# Side-chain recognition between a minibinder and a peptidase

The target is a peptidase, or possibly one domain of it: MYHPWREARKRSHLWIELVELPDDHRGCIRGNRVIISVDDPQSTRRCTLTHELVHDERRIFPADRVLRAREELRVERIAARRLIALERLVDALVWTRRTEEVAEELWVDVPMLVTLVQSLTDEERAWIDEQLHERGVA

The starting design is an 89-residue minibinder: MDEELLDKKFDDMSKEELIEVIDMIQDFSIEFEEALNGKPKKIKTPSDEELLKLLKKPKVRKAFEKYAKELKKEVKKKKKRRKKRRKKR

Folding the sequences together gives this model.
Amino acid sequence: MYHPWREARKRSHLWIELVELPDDHRGCIRGNRVIISVDDPQSTRRCTLTHELVHDERRIFPADRVLRAREELRVERIAARRLIALERLVDALVWTRRTEEVAEELWVDVPMLVTLVQSLTDEERAWIDEQLHERGVA
Amino acid sequence: MDEELLDKKFDDMSKEELIEVIDMIQDFSIEFEEALNGKPKKIKTPSDEELLKLLKKPKVRKAFEKYAKELKKEVKKKKKRRKKRRKKR
Repeated sequence: MYHPWREARKRSHLWIELVELPDDHRGCIRGNRVIISVDDPQSTRRCTLTHELVHDERRIFPADRVLRAREELRVERIAARRLIALERLVDALVWTRRTEEVAEELWVDVPMLVTLVQSLTDEERAWIDEQLHERGVA
Repeated sequence: MDEELLDKKFDDMSKEELIEVIDMIQDFSIEFEEALNGKPKKIKTPSDEELLKLLKKPKVRKAFEKYAKELKKEVKKKKKRRKKRRKKR
């Protein structure tokens, strides 16, 4: 299982701050400071930290609003692939198709799960369908 | 997730096993700082060696054991829920 807190510990330049943030604000990175909403559930904080660690690695902060939105989506997709192994997604889908239960099983929030699913290639979707069929679910 | 580690006593865990359980707890380094110093506002990300030194302090060890027990309870609850749904199939 991916451990974002372990990865953060490897990065000696980072400071992590838990702060009260306005509703709908999960966190950000500013220089070497990772800011995380103290009020979010642990699964959401896990997703937020992973997202900011990807920002720390990429260091791409476009001034243009459209390019910034594209970079945010790319960062989120990379984070989703770290947090969610496709084999674990199949394991969760074996016993439930309810989105909230799948997200809870994978220890991510629903937006992160949706990001992962929307990023799947046709080959990956076919592989998942095959795995579910072999398990007698699909 | 290596759930058998949650059944081990603190004194029976290797250094690597202690760090693995800390990682399974996720927010543990943050919860440690709160347990020792009150409400943290800034947390320097401690190294594995620093975490192991902190675990020598009685308050930190008690926090570790508390959160490991809570995690064990949550894992058991998830297993019971999954087993219940498979029986309905």

All structures and binding outcomes described here come from computation, and none has been measured.

## The binder's central loop and flanking helices

The first trial makes the substitution I43->F in a binder loop, where isoleucine forms a backbone-to-backbone hydrogen bond with target I16. Predicted affinity rises, and this design becomes the reference, the best so far and the basis for the next trial. F43 keeps the bond and also rests against target I16 and L18, while binder S29 gains contact with target W5. The larger ring probably covers hydrophobic surface that isoleucine leaves exposed.

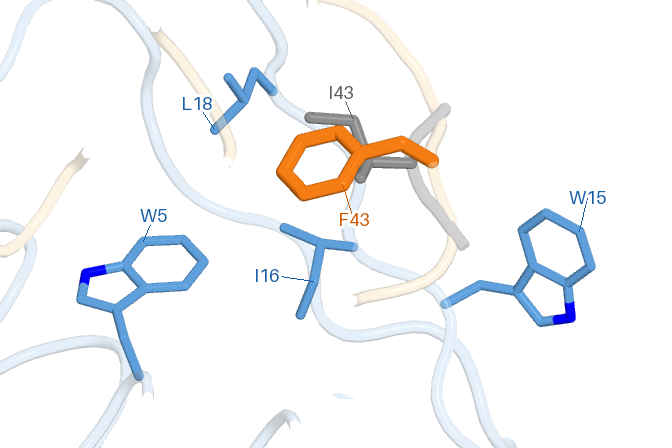
Close-up of I43->F, with the old side chain in gray, the new one in orange, and target W5, W15, I16 and L18 in blue. Here and below, any dashes link polar atoms that lie close in one sampled model; the text follows the consensus of the predictions, so the two can differ.

Q26->W/K44->D replaces a glutamine that hydrogen-bonds to target W5 and R46 and touches W107, and a lysine that bonds to the backbone of target S12 and lies against W15. Predicted affinity falls sharply, so the reference stays. The model cannot place this binder reliably, and either the added bulk or the reversed charge could be responsible.

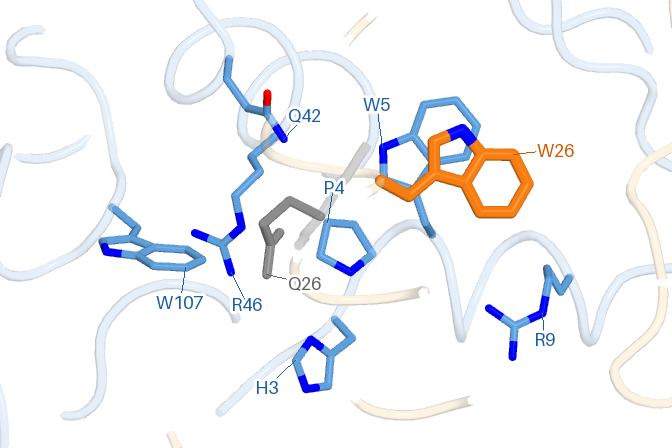
Q26->W with target H3, P4, W5, R9, Q42, R46 and W107.

K78->L, in the binder's fifth helix, removes a hydrogen bond to the backbone of target E104. By the model, the variant is far less likely to bind, and it is dropped. Losing the bond may matter in this sequence, but there is no dependable structure to show it.

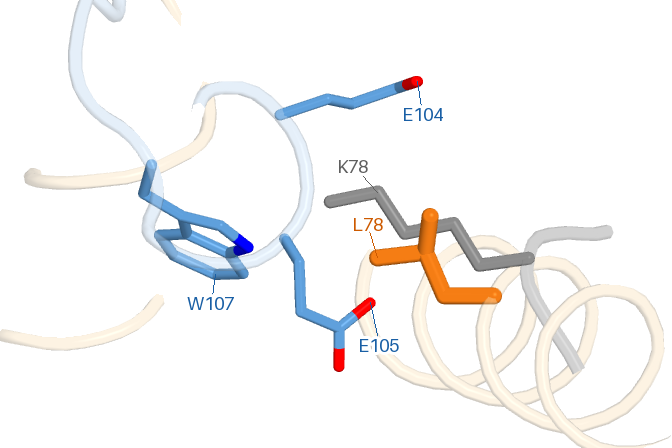
K78->L with target E104, E105 and W107.

In E33->Q/T45->P, the glutamate has no steady target partner, while the loop threonine touches target A8 and R9. Predicted affinity rises, and both substitutions enter the reference. P45 keeps those contacts and adds target I16; Q33 has no steady contact in this prediction. Proline may stiffen the loop in a suitable shape, although the trial does not separate the two changes.

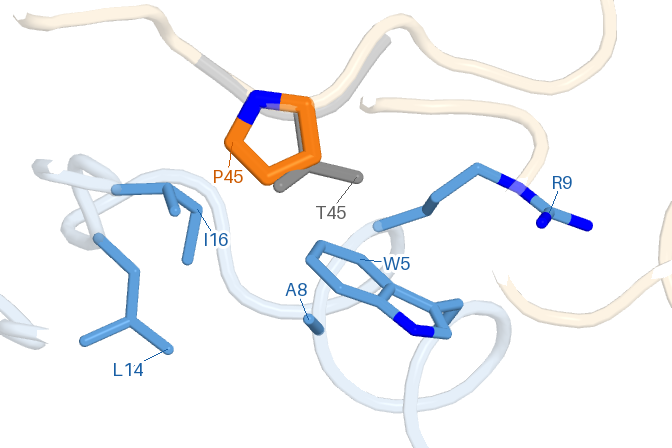
T45->P with target W5, A8, R9, L14 and I16.

I22->E/D23->W/I30->E alters the binder's second and third helices. I22 has no consistent contact, D23 touches target H3 and forms salt bridges with R6 and R9, and I30 meets target L18 and R45. A steep fall in predicted affinity rules the variant out. No reliable complex emerges; removing the acid between two arginines is one plausible cause.

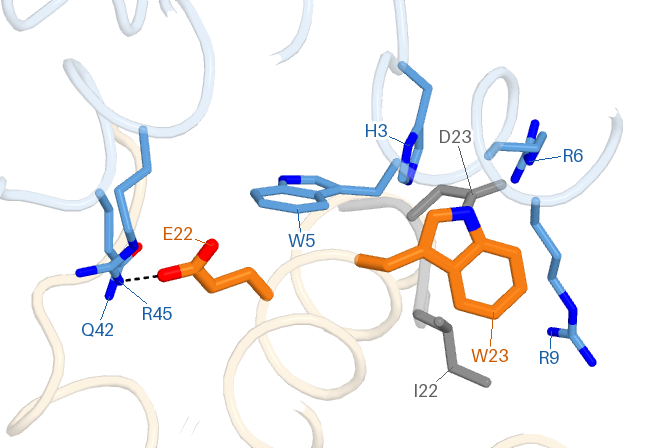
D23->W and I22->E with target H3, W5, R6, R9, Q42 and R45.

D27->E/F43->P lengthens an aspartate that grazes target W5 and Q42, and replaces the ring lying against target W5, I16 and L18. The model rates binding far less likely, and the reference stands. The bound arrangement is uncertain. Proline lacks both the aromatic surface and a backbone NH, so it may disrupt pairing with target I16, though E27 could also contribute.

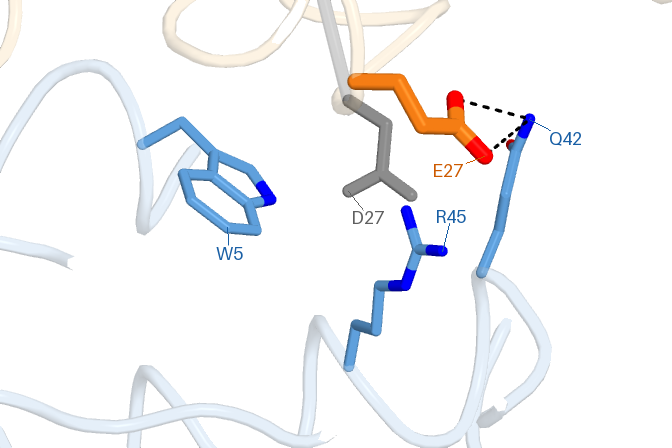
D27->E with target W5, Q42 and R45.

## Around the target's helices

D27->V/R81->F changes the same aspartate, along with an arginine that leans on target W95 and forms a salt bridge with E104. Predicted affinity falls, and neither is kept. V27 touches target R46, and F81 sits against target W95 and E101. These contacts may not repay the loss of the ion pair, but the cost could equally lie with the valine.

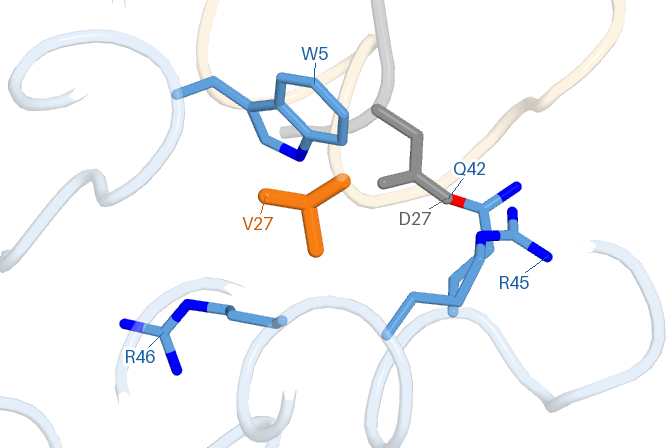
D27->V with target W5, Q42, R45 and R46.

Next comes I19->L/I25->L/K78->L. Binder I19 only brushes target R9, I25 has no steady partner, and K78 bonds to the backbone of target E104. Predicted affinity rises greatly, making this the reference. L78 now packs against target E104, while L19 and L25 add no contacts. Elsewhere, binder M24 reaches target M1 and W107, and binder D27 also meets W107, although binder E20 loses a salt bridge to target R6.

The same K78->L was strongly unfavorable alone in an earlier reference, so its effect appears to depend on the surrounding sequence. The leucines at 19 and 25 may reseat the second helix, but no single substitution can take the credit.

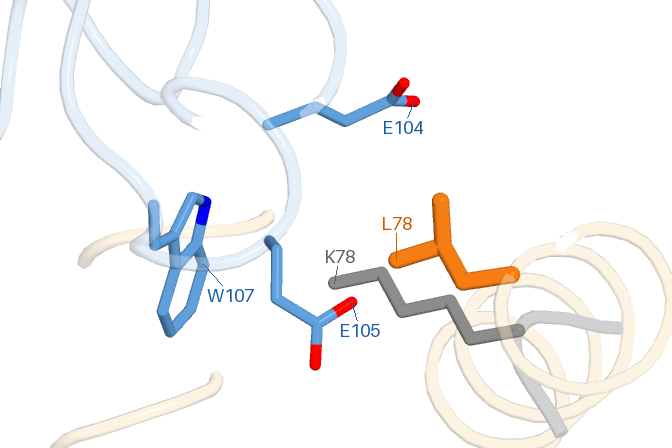
K78->L with target E104, E105 and W107.

P45->I/R82->K exchanges the proline beside target A8, R9 and I16, and an arginine that touches target W95 and pairs with E105. The variant is less likely to bind, by the model, and is set aside. Both new residues keep those partners, and I45 adds target W5, but binder K44 loses a bond to the backbone of target L14. A looser loop is a possible explanation that the contacts alone cannot establish.

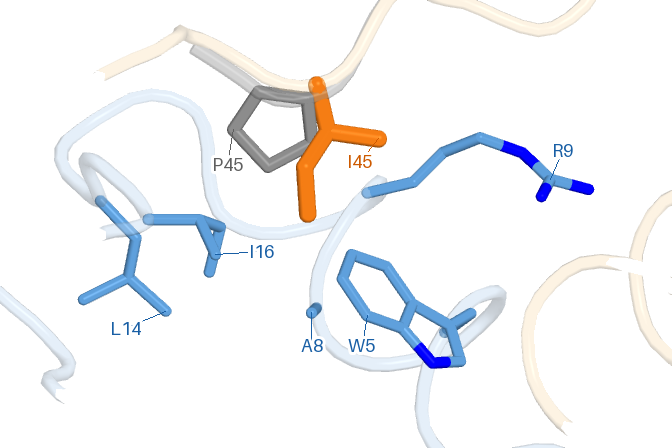
P45->I with target W5, A8, R9, L14 and I16.

E74->F replaces a fifth-helix glutamate that has no steady target contact. Predicted affinity rises, and the reference takes up F74. The ring lies against target E104, and farther away binder E20 gains a hydrogen bond to target H3. Phenylalanine probably helps by adding packing surface while removing a negative charge near an acidic patch.

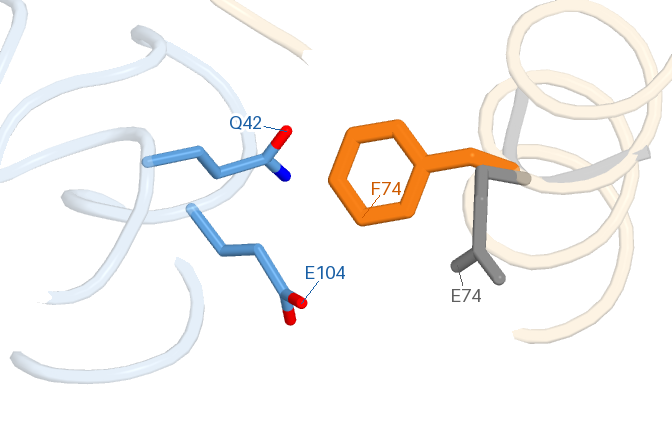
E74->F with target Q42 and E104.

## The target's amino-terminal region and its neighbors

In I30->A/P40->K/L78->M, the isoleucine contacts target V38 and R45, the proline has no regular partner, and the leucine touches target E104. Predicted affinity falls, leaving the reference in place. A30 scarcely reaches target Q42 and R45, K40 finds no partner, and M78 spans target E104 and E105. Reduced packing at position 30 is a reasonable suspect, though it is not tested alone.

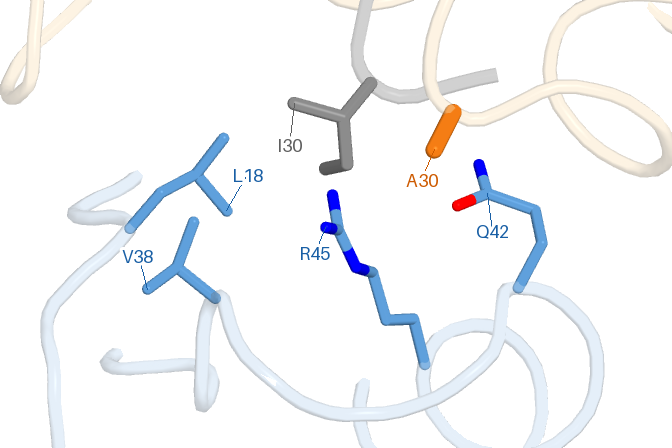
I30->A with target L18, V38, Q42 and R45.

M1->I/M24->L/Q33->P changes two binder methionines that touch target W107, and a glutamine that now rests on target W5 and L18. By the model, binding becomes far less likely, and all three are discarded. I1 only skims target W107, L24 contacts target M1, H3 and W107, and P33 has no steady contact. Binder D27 also loses hydrogen bonds to target W5 and R45, while gaining one to H3. Proline may distort the third helix, although the other changes could share the blame.

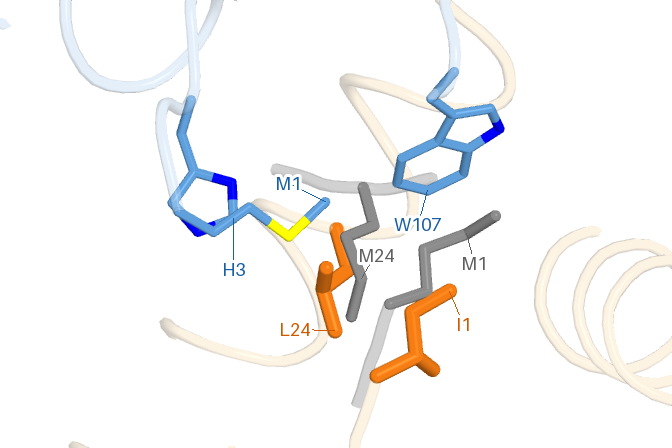
M24->L and M1->I with target M1, H3 and W107.

D23->H/I30->M replaces the aspartate bridging target R6 and R9, and the isoleucine against target V38 and R45. The result is a fall in predicted affinity, and the pair is not retained. H23 touches target H3, W5 and R6 but forms neither salt bridge, whereas M30 keeps its partners and adds target L18. The missing negative charge seems the likelier cause, consistent with the earlier trial containing D23->W.

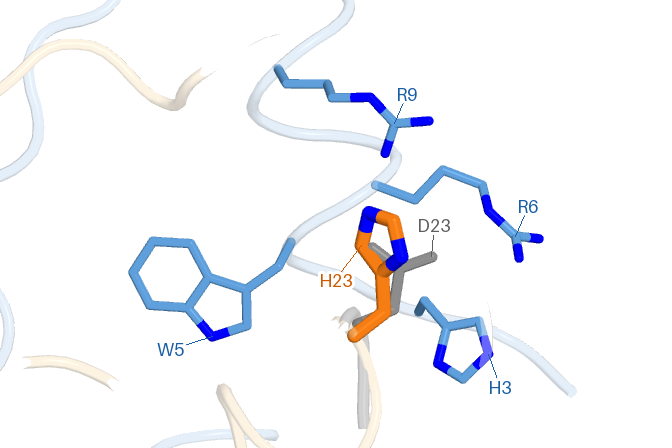
D23->H with target H3, W5, R6 and R9.

K44->A trims the lysine that bonds to the backbone of target S12 and lies along W15. Predicted affinity is about the same, and the reference keeps lysine. Alanine still touches target W15, suggesting that the lost hydrogen bond contributes little.

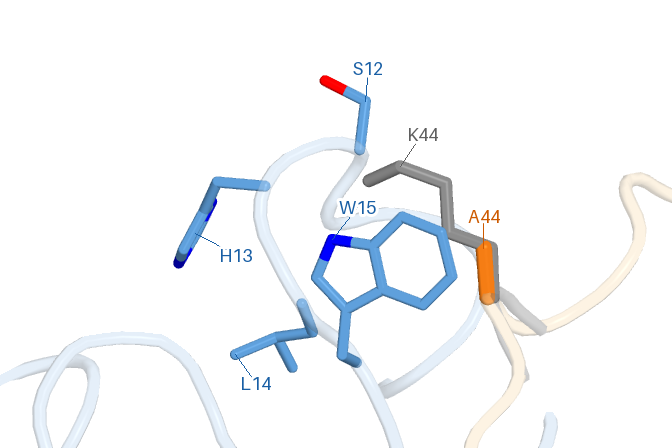
K44->A with target S12, H13, L14 and W15.

## The surfaces near target W95, R9 and W5

K41->L/F74->S/R85->I spans the loop and fifth helix. K41 lightly touches target I16, E17 and L18, and F74 rests on target E104. R85 contacts target W95 and pairs with E101, close to the like charge of R98. The model finds binding about as likely as before, so nothing is carried forward. S74 loses contact and I85 just reaches target W95, but L41 gains packing and a backbone hydrogen bond with target L18. Gains in the loop may offset losses along the helix.

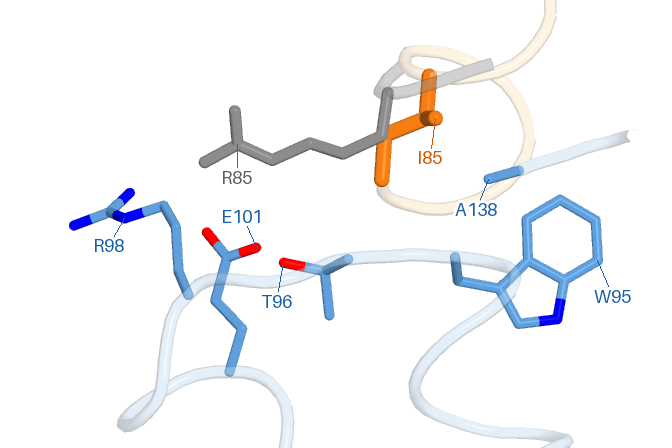
R85->I with target W95, T96, R98, E101 and A138.

S47->N changes a loop serine in marginal contact with target R9. Predicted affinity holds steady, as does the reference. Asparagine makes the same glancing contact, so this position probably adds little with either residue.

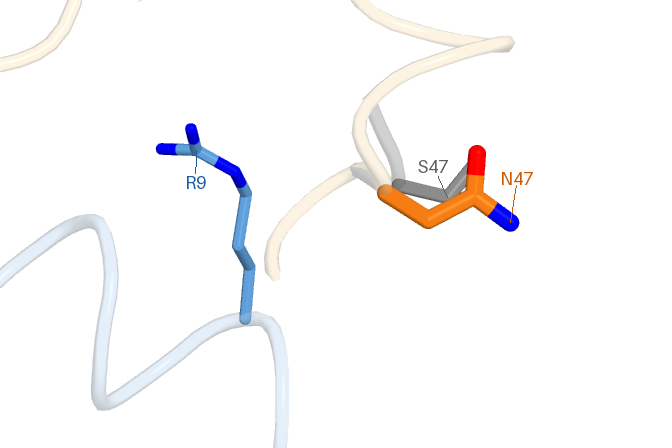
S47->N with target R9.

R81->H replaces the arginine that lies against target W95 and E101 and pairs with E104. There is little change in predicted affinity, and arginine stays. H81 preserves the packing and hydrogen-bonds to target E101, perhaps compensating for the lost salt bridge and for binder F74 parting from target E104.

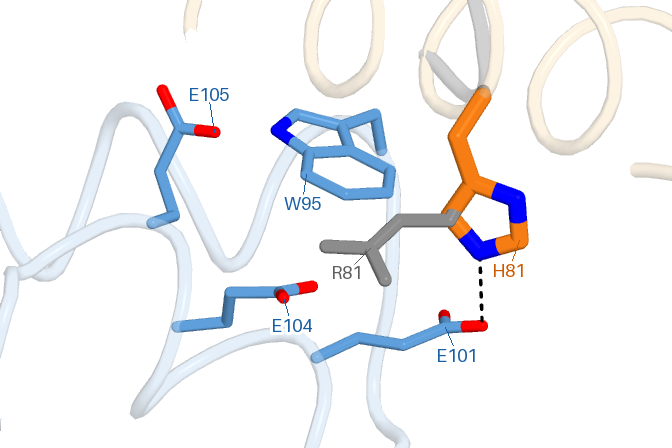
R81->H with target W95, E101, E104 and E105.

Q26->F/R81->N/R85->E alters the glutamine that packs against target W5 and bonds to it through the backbone, plus the arginines beside target W95 that pair with E104 and E101. Predicted affinity falls steeply, and the variant is rejected. F26 touches target W5 without the bond, N81 hardly reaches target W95, and E85 brings a negative charge near target E101. Both charge repulsion and the change at 26 could contribute.

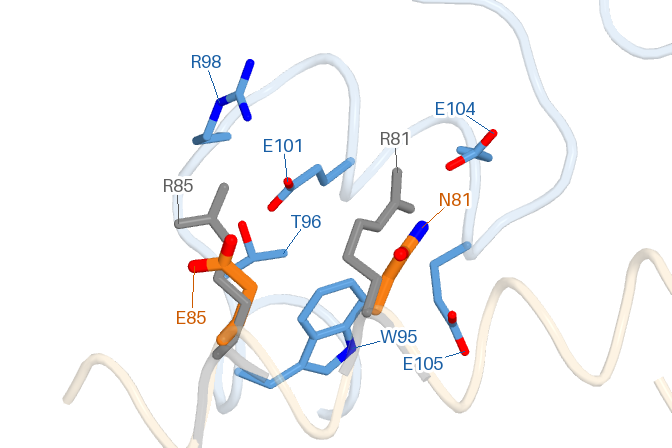
R85->E and R81->N with target W95, T96, R98, E101, E104 and E105.

Q26->Y changes only that glutamine next to target W5. By the model, this design is far less likely to bind, and Q26 remains. Tyrosine touches target W5 but lacks the backbone bond, and binder Q33 loses contact with target L18. A bulky ring may displace this part of the binder, which would also fit the trials containing W26 and F26.

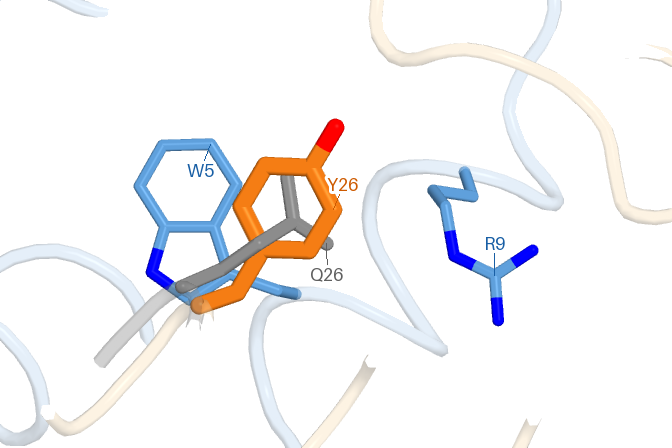
Q26->Y with target W5 and R9.

## The whole interface

The best design carries I19->L/I25->L/E33->Q/I43->F/T45->P/E74->F/K78->L. Its predicted affinity is far above that of the starting design, and its interface is modelled with confidence.

Its sequence is: MDEELLDKKFDDMSKEELLEVIDMLQDFSIEFQEALNGKPKKFKPPSDEELLKLLKKPKVRKAFEKYAKELKKFVKKLKKRRKKRRKKR

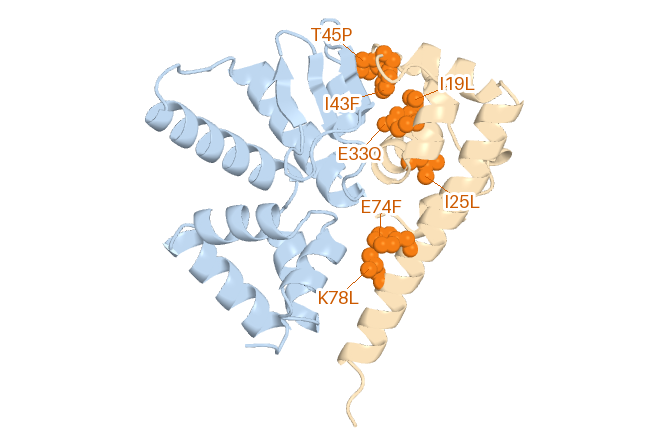
The final complex, with the target in pale blue, the binder in pale orange, and side chains that differ from the start as orange spheres.

In the binder's loop, the predictions favor phenylalanine at 43, covering target W5, I16 and L18 while its backbone pairs with I16. Proline at 45 also appears suitable, though it is tested only in combination. Positions 44 and 47 tolerate alanine and asparagine, respectively.

In the second and third helices, they favor an acid at 23 facing target R6 and R9, glutamine at 26 beside target W5, and a sizable hydrophobic residue at 30. Binder D27 adds a salt bridge to target R46 in the final complex. Of these, only position 26 is tested alone. Leucines at 19 and 25 are favored as a set with leucine at 78.

Along the fifth helix, the predictions favor nonpolar side chains at 74 and 78 against target E104, followed by arginines at 81, 82 and 85 that cover target W95 and pair with E104, E105 and E101. Not every salt bridge is needed, since histidine serves about as well at 81.

The predictions argue most clearly against an aromatic ring at 26 and against assuming that K78->L helps by itself. On the weaker evidence of combined substitutions, they also discourage losing the charge at 23, placing proline at 33 or 43, and putting an acid at 85.